Scientist: The target is a bacterial GOLD domain-containing protein, with this sequence: MKKNLIIYLMFLTLISLYSCDDNDNPIVIPTIGNVTVGNETIEYKIENTSLFVGDTFRIYLSKNTSLDTGVILYLNDDVMVEIKSFPYTFEKIMSTAGKYKLTVSAGFIDEYGNIKVSVDSSSNYDIEVQ

The starting minibinder is: QNPDYPYRYIFQARTLDGKENKYLISGPSDSEESRKEALAKLLEIYGDEISVDEIEVKVQKLQQ

Here is the predicted structure of the unmutated complex.
Amino acid sequence: MKKNLIIYLMFLTLISLYSCDDNDNPIVIPTIGNVTVGNETIEYKIENTSLFVGDTFRIYLSKNTSLDTGVILYLNDDVMVEIKSFPYTFEKIMSTAGKYKLTVSAGFIDEYGNIKVSVDSSSNYDIEVQ
Amino acid sequence: QNPDYPYRYIFQARTLDGKENKYLISGPSDSEESRKEALAKLLEIYGDEISVDEIEVKVQKLQQ
């Protein structure tokens, strides 16, 4: 009996959120991803992929290993940042409306300090700014 | 971030084992001289692993 009430209350809250679908505050569901380098995984969370002009794009990156790996973030194939230390939070104020391609690429850091990435191991995300 | 090297040369090349990789080389400008120096550095470091006939490059200035 009590389990059914809890499920019902959860369902009602979901309906309430859906019923407010035309307001300026949409439901934000973060995008969870990872990229693998060798036997290691770098995890990341993209806070919001549907933004308004003036909002901050934000992505959190983490790993639990000391291997020499890094991440390069690209926006429309331009480098935004080279990340060699974790955890890392990248932020960018999105000043221009449009549809953007975020690319998350990872690789080993070589002895020259360069992150060597494979195109085949990159992940792409659509970022919309309205 | 080295302020003397604010440009990034993004090279895309096919490896000899058939993969496509991106390589990032820092440079001081977007001049033809700087581009040639960045390519020379790429080949010095990675020349044994890539096909030199299929190197593509894009240059950008990093925003601060």

Colleague: All structures and outcomes here are computed predictions, not binding measurements.

Scientist: The first round gives the binder glutamate in place of Lys22 and leucine in place of Tyr46. What happens?

Colleague: The modelled interaction gets much weaker. Lys22, on the second strand, pairs backbones with the target's Val117 and rests against Val119. Tyr46, on the helix, hydrogen-bonds to the target's Asp110 and Asn114. The variant cannot be placed reliably, and either substitution could be responsible.

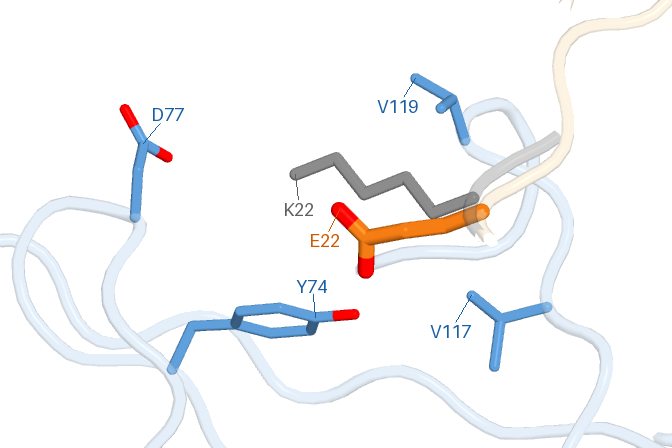
Glutamate in place of Lys22, overlaid on the earlier pose, with the old side chain gray, the new one orange and the target's Tyr74, Asp77, Val117 and Val119 blue. These views use one predicted model apiece and draw its polar contacts as dashes; the text counts only contacts that most of the models share.

Scientist: What about just phenylalanine in place of Tyr46?

Colleague: That is predicted to be severely damaging, with no dependable pose. Only the hydroxyl is removed, which suggests that its hydrogen bonding to the target's Asp110 and Asn114 loop matters.

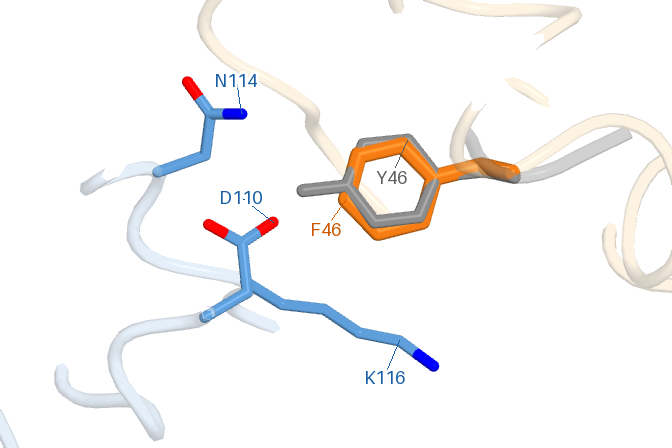
Phenylalanine in place of Tyr46, with the target's Asp110, Asn114 and Lys116.

Scientist: And aspartate in place of Glu20, on the second strand?

Colleague: It is predicted to be tolerated, without gain, so the template stays. Glu20 packs and pairs backbones with the target's Val119, which the shorter aspartate only grazes. Tyr46 also loses its bond to the target's Asn114, so that bond alone seems dispensable.

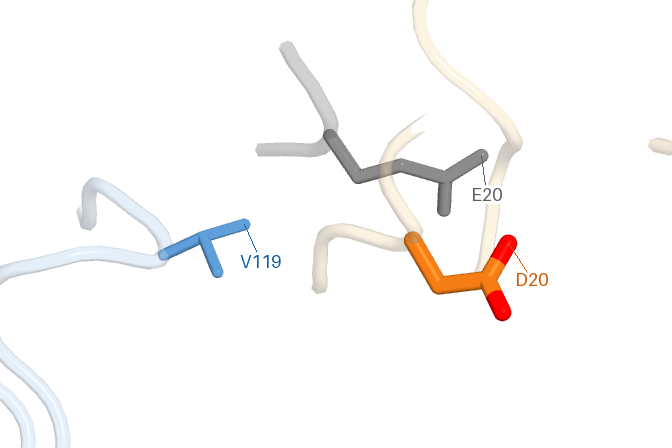
Aspartate in place of Glu20, with the target's Val119.

Scientist: Next, tryptophan in place of Lys22 with tyrosine in place of Leu24?

Colleague: The pair is far inferior by the score. Leu24 normally lies against the target's Ile72, Val79 and Glu82, but no credible pose remains. Two bulky rings on one strand may crowd the interface.

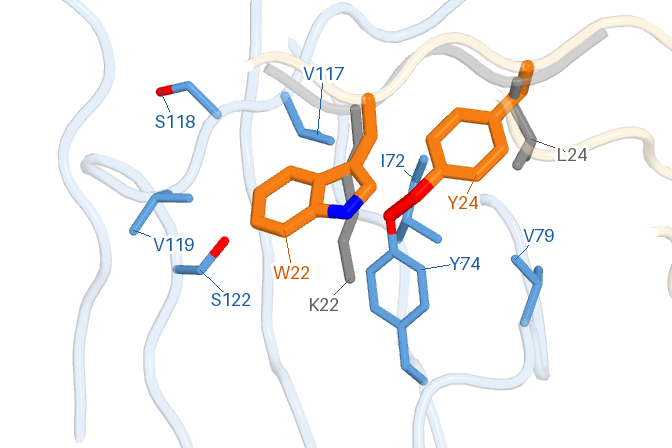
Tryptophan in place of Lys22 and tyrosine in place of Leu24, with target residues including Ile72, Tyr74, Val79 and Val119.

Scientist: On the third strand, how does histidine in place of Gln60 fare?

Colleague: It is expected to reduce affinity. Gln60 touches the target's Asp78 and Val79 and hydrogen-bonds to the Val79 backbone. The new pose is uncertain, but a rigid ring may be unable to reproduce the amide's bond.

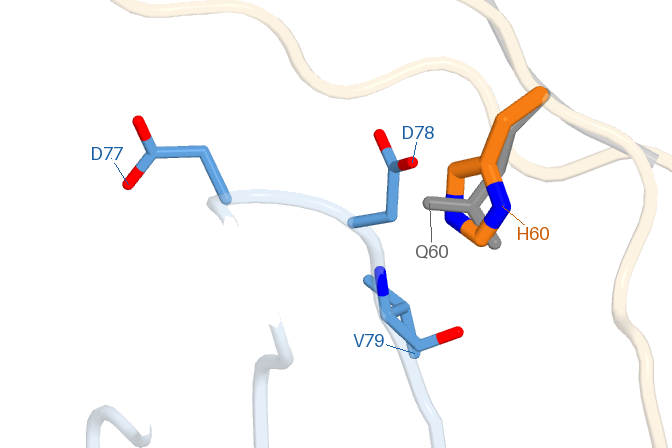
Histidine in place of Gln60, with the target's Asp77, Asp78 and Val79.

Scientist: And tyrosine in place of Gln60, with glutamate in place of Asn21?

Colleague: This variant is predicted to bind worse, and its placement is unreliable. Asn21 only skims the target's Lys116 to Val119, so losing the Gln60 amide is the likelier cause, though that is an inference.

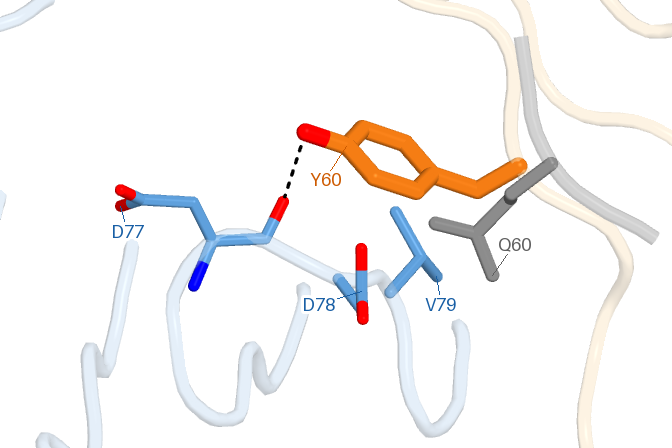
Tyrosine in place of Gln60, with the target's Asp77, Asp78 and Val79.

Scientist: What comes of asparagine in place of Glu20 and arginine in place of Lys58?

Colleague: The modelled interaction gets much stronger, and this becomes the template. Asn20 keeps the pairing with the target's Val119, and its backbone adds hydrogen bonds to Ser118 and Asp120. Arg58, on the third strand, retains the salt bridge to the target's Asp78, packs against Asp77 and hydrogen-bonds to the backbone of Asn76 instead of Asp77. Shedding a negative charge near Asp120 could help, as could arginine's broad charged tip on an acidic loop, but the credit is shared.

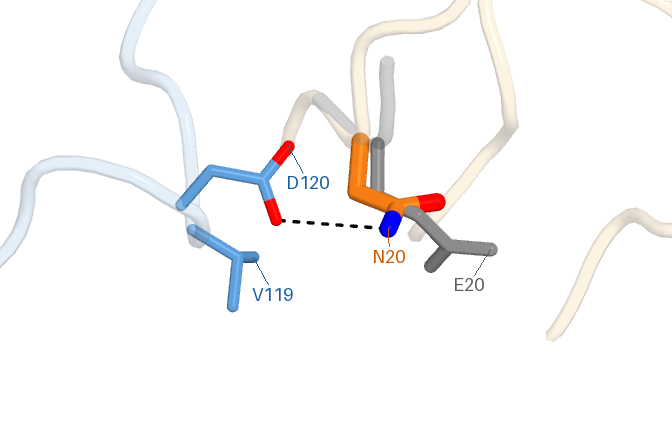
Asparagine in place of Glu20, with the target's Val119 and Asp120.

Scientist: Now asparagine in place of Gln60?

Colleague: It is expected to enhance affinity and joins the template. The shorter amide still touches the target's Asp78 and bonds to the Val79 backbone. It stops packing against Val79, while the binder's Leu62 regains contact there. Perhaps it makes the same bond with less flexibility to lose.

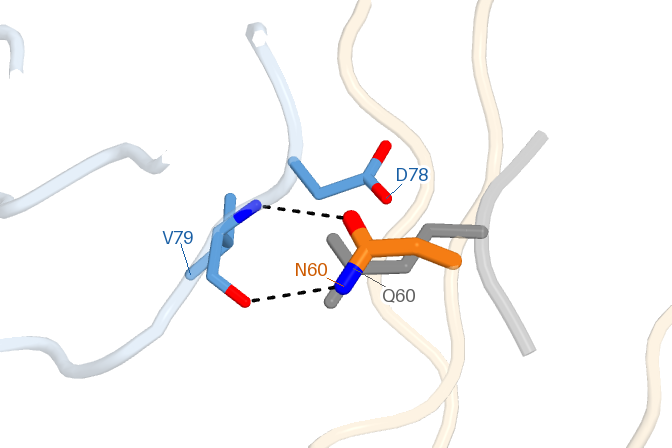
Asparagine in place of Gln60, with the target's Asp78 and Val79.

Scientist: What does phenylalanine in place of Asn21 do?

Colleague: The score hardly moves, so Asn21 stays. The ring lies against the target's Lys116, Val117 and Ser118, which asparagine only brushes, but extra contact here brings no predicted benefit.

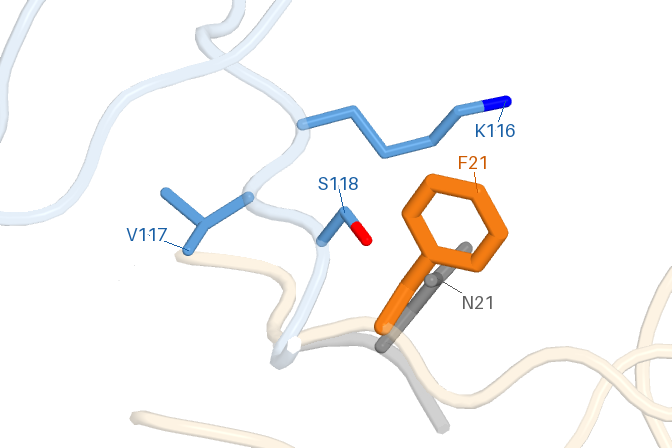
Phenylalanine in place of Asn21, with the target's Lys116, Val117 and Ser118.

Scientist: And lysine in place of Arg8, with tyrosine in place of Gln63?

Colleague: The pair is predicted to be tolerated, but is not kept. On the first strand, lysine preserves arginine's packing on the target's Val79 and salt bridge to Glu82, so either positive side chain seems to serve. In the binder's tail, Gln63 scarcely reaches the target's Lys92, and tyrosine makes no lasting contact.

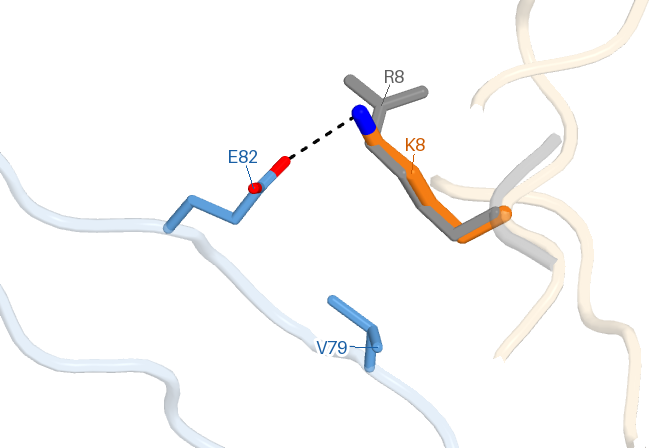
Lysine in place of Arg8, with the target's Val79 and Glu82.

Scientist: How about leucine in place of Ile10 and asparagine in place of Gln63?

Colleague: That design is predicted to bind far worse. Ile10, on the first strand, touches the target's Tyr74 and Val79, whereas leucine keeps only Tyr74. Position 63 still just grazes the target's Lys92. Isoleucine's branching may suit the strand and this patch better, though its effect is not isolated.

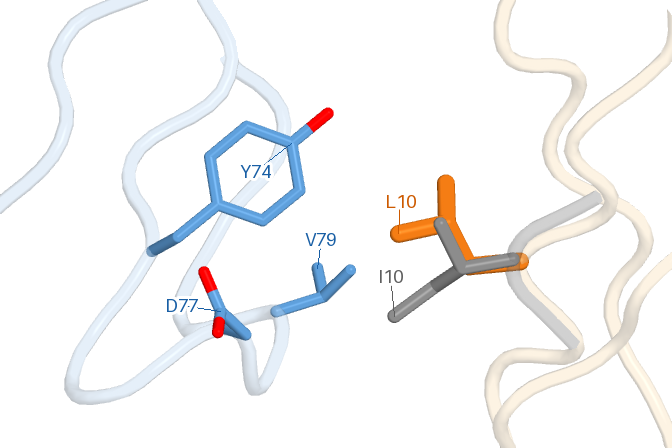
Leucine in place of Ile10, with the target's Tyr74, Asp77 and Val79.

Scientist: Then glutamine in place of Leu24 and alanine in place of Gly27?

Colleague: This is superior by the score, and both enter the template. Gln24 still packs against the target's Ile72, giving up Val79 and Glu82 but gaining a hydrogen bond to Tyr74. The binder's Tyr46 also settles against the target's Lys116. Position 27 has no steady contact before or after, although alanine might stabilize the strand, so the gain cannot be assigned to glutamine alone.

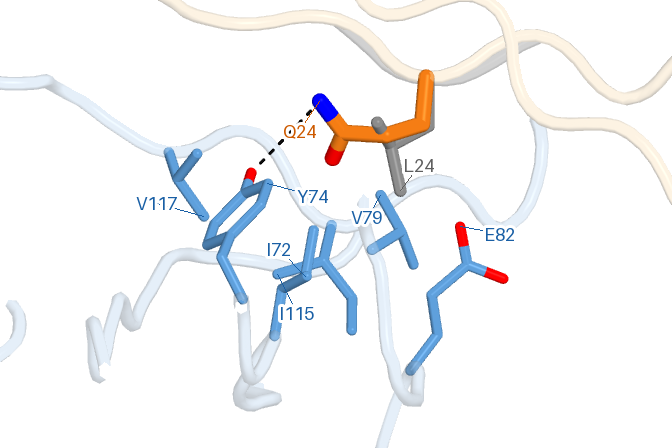
Glutamine in place of Leu24, with target residues including Ile72, Tyr74, Val79 and Glu82.

Scientist: What about leucine in place of Asn20?

Colleague: Predicted affinity is about the same, and Asn20 remains. Leucine loses the bond to the target's Ser118 but keeps the packing and backbone pairing with Val119. Apparently a polar side chain is not required here.

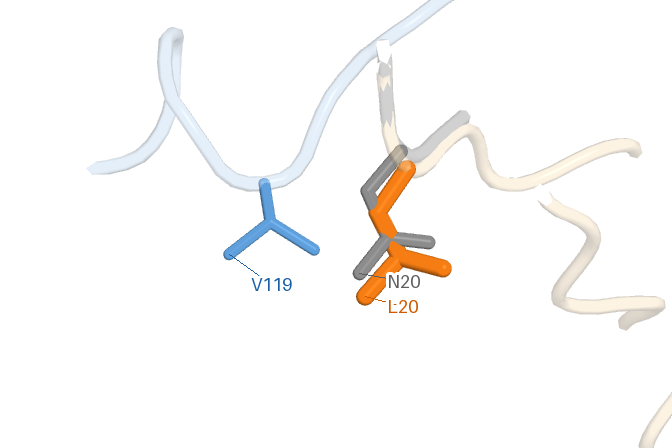
Leucine in place of Asn20, with the target's Val119.

Scientist: And isoleucine in place of Gln63?

Colleague: It is neutral by the score, leaving the template unchanged. Both side chains only brush the target's Lys92, so this position probably contributes little.

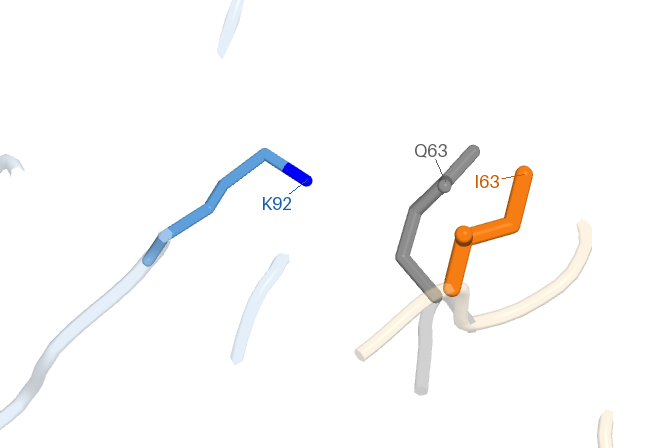
Isoleucine in place of Gln63, with the target's Lys92.

Scientist: How does phenylalanine in place of Asn60 do, with valine in place of Gln63?

Colleague: The pair is expected to reduce affinity sharply, and yields no trustworthy pose. Phenylalanine's side chain cannot hydrogen-bond to the target's Val79 backbone. Since position 63 accepts the similar isoleucine, suspicion falls on the ring at 60.

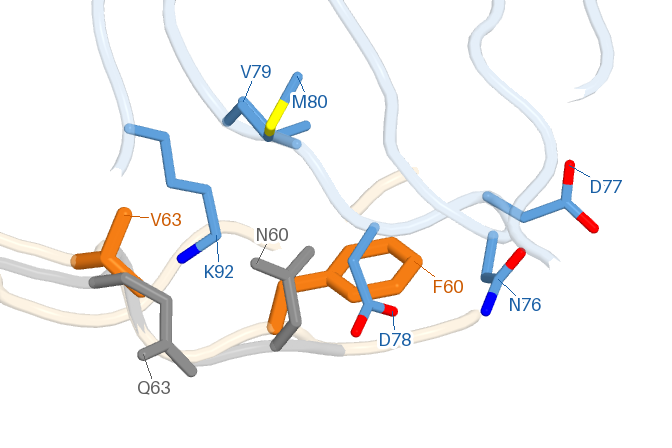
Phenylalanine in place of Asn60 and valine in place of Gln63, overlaid on the earlier pose, with the target's Asn76 to Met80 and Lys92.

Scientist: And arginine in place of Glu49, on the helix?

Colleague: The modelled interaction gets far weaker, with no convincing pose. Glu49 forms a salt bridge with the target's Lys116, and reversing the charge presumably turns attraction into repulsion.

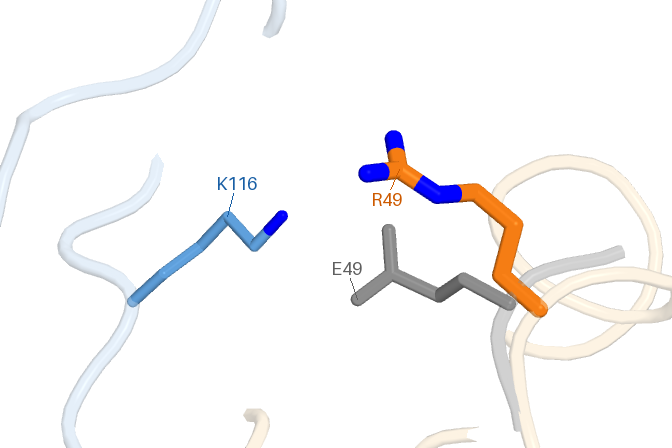
Arginine in place of Glu49, overlaid on the earlier pose, with the target's Lys116.

Scientist: Which design is best overall?

Colleague: The template carrying Asn20, Gln24, Ala27, Arg58 and Asn60, which has a confidently modelled interface and is predicted to bind far better than the start: QNPDYPYRYIFQARTLDGKNNKYQISAPSDSEESRKEALAKLLEIYGDEISVDEIEVRVNKLQQ

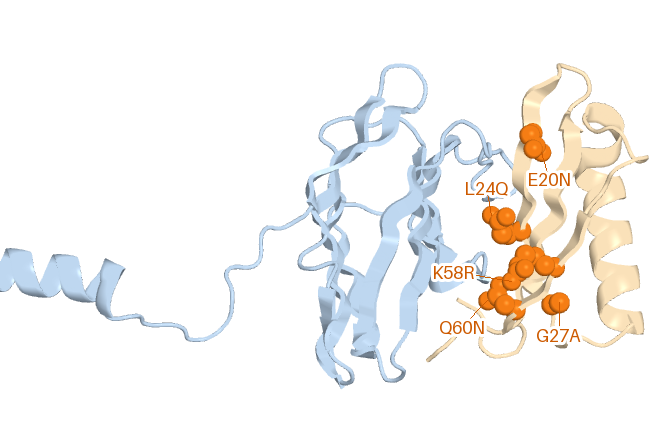
The final complex, with the target pale blue, the binder pale orange and side chains that differ from the start as orange spheres.

Scientist: So what does this target want from a binder?

Colleague: The predictions favor backbone pairing from binder positions 20 and 22 to the target's Val119 and Val117. They also favor complementary charges: arginine or lysine at 8 for the target's Glu82, arginine at 58 for Asp78, and glutamate at 49 for Lys116. Position 46 wants tyrosine's hydroxyl near the target's Asp110, and position 60 a short amide for the Val79 backbone. With less certainty, because they are only changed in pairs, the preferred residues include Ile10 against the target's Val79, Lys22 against Tyr74 and Val119, and Gln24 bonding to Tyr74.

The predictions argue against rings at 60, a positive charge at 49, removing the hydroxyl at 46, and bulky aromatics at 22 and 24 together. Extra hydrophobic bulk at 21 or 63 brings no predicted gain.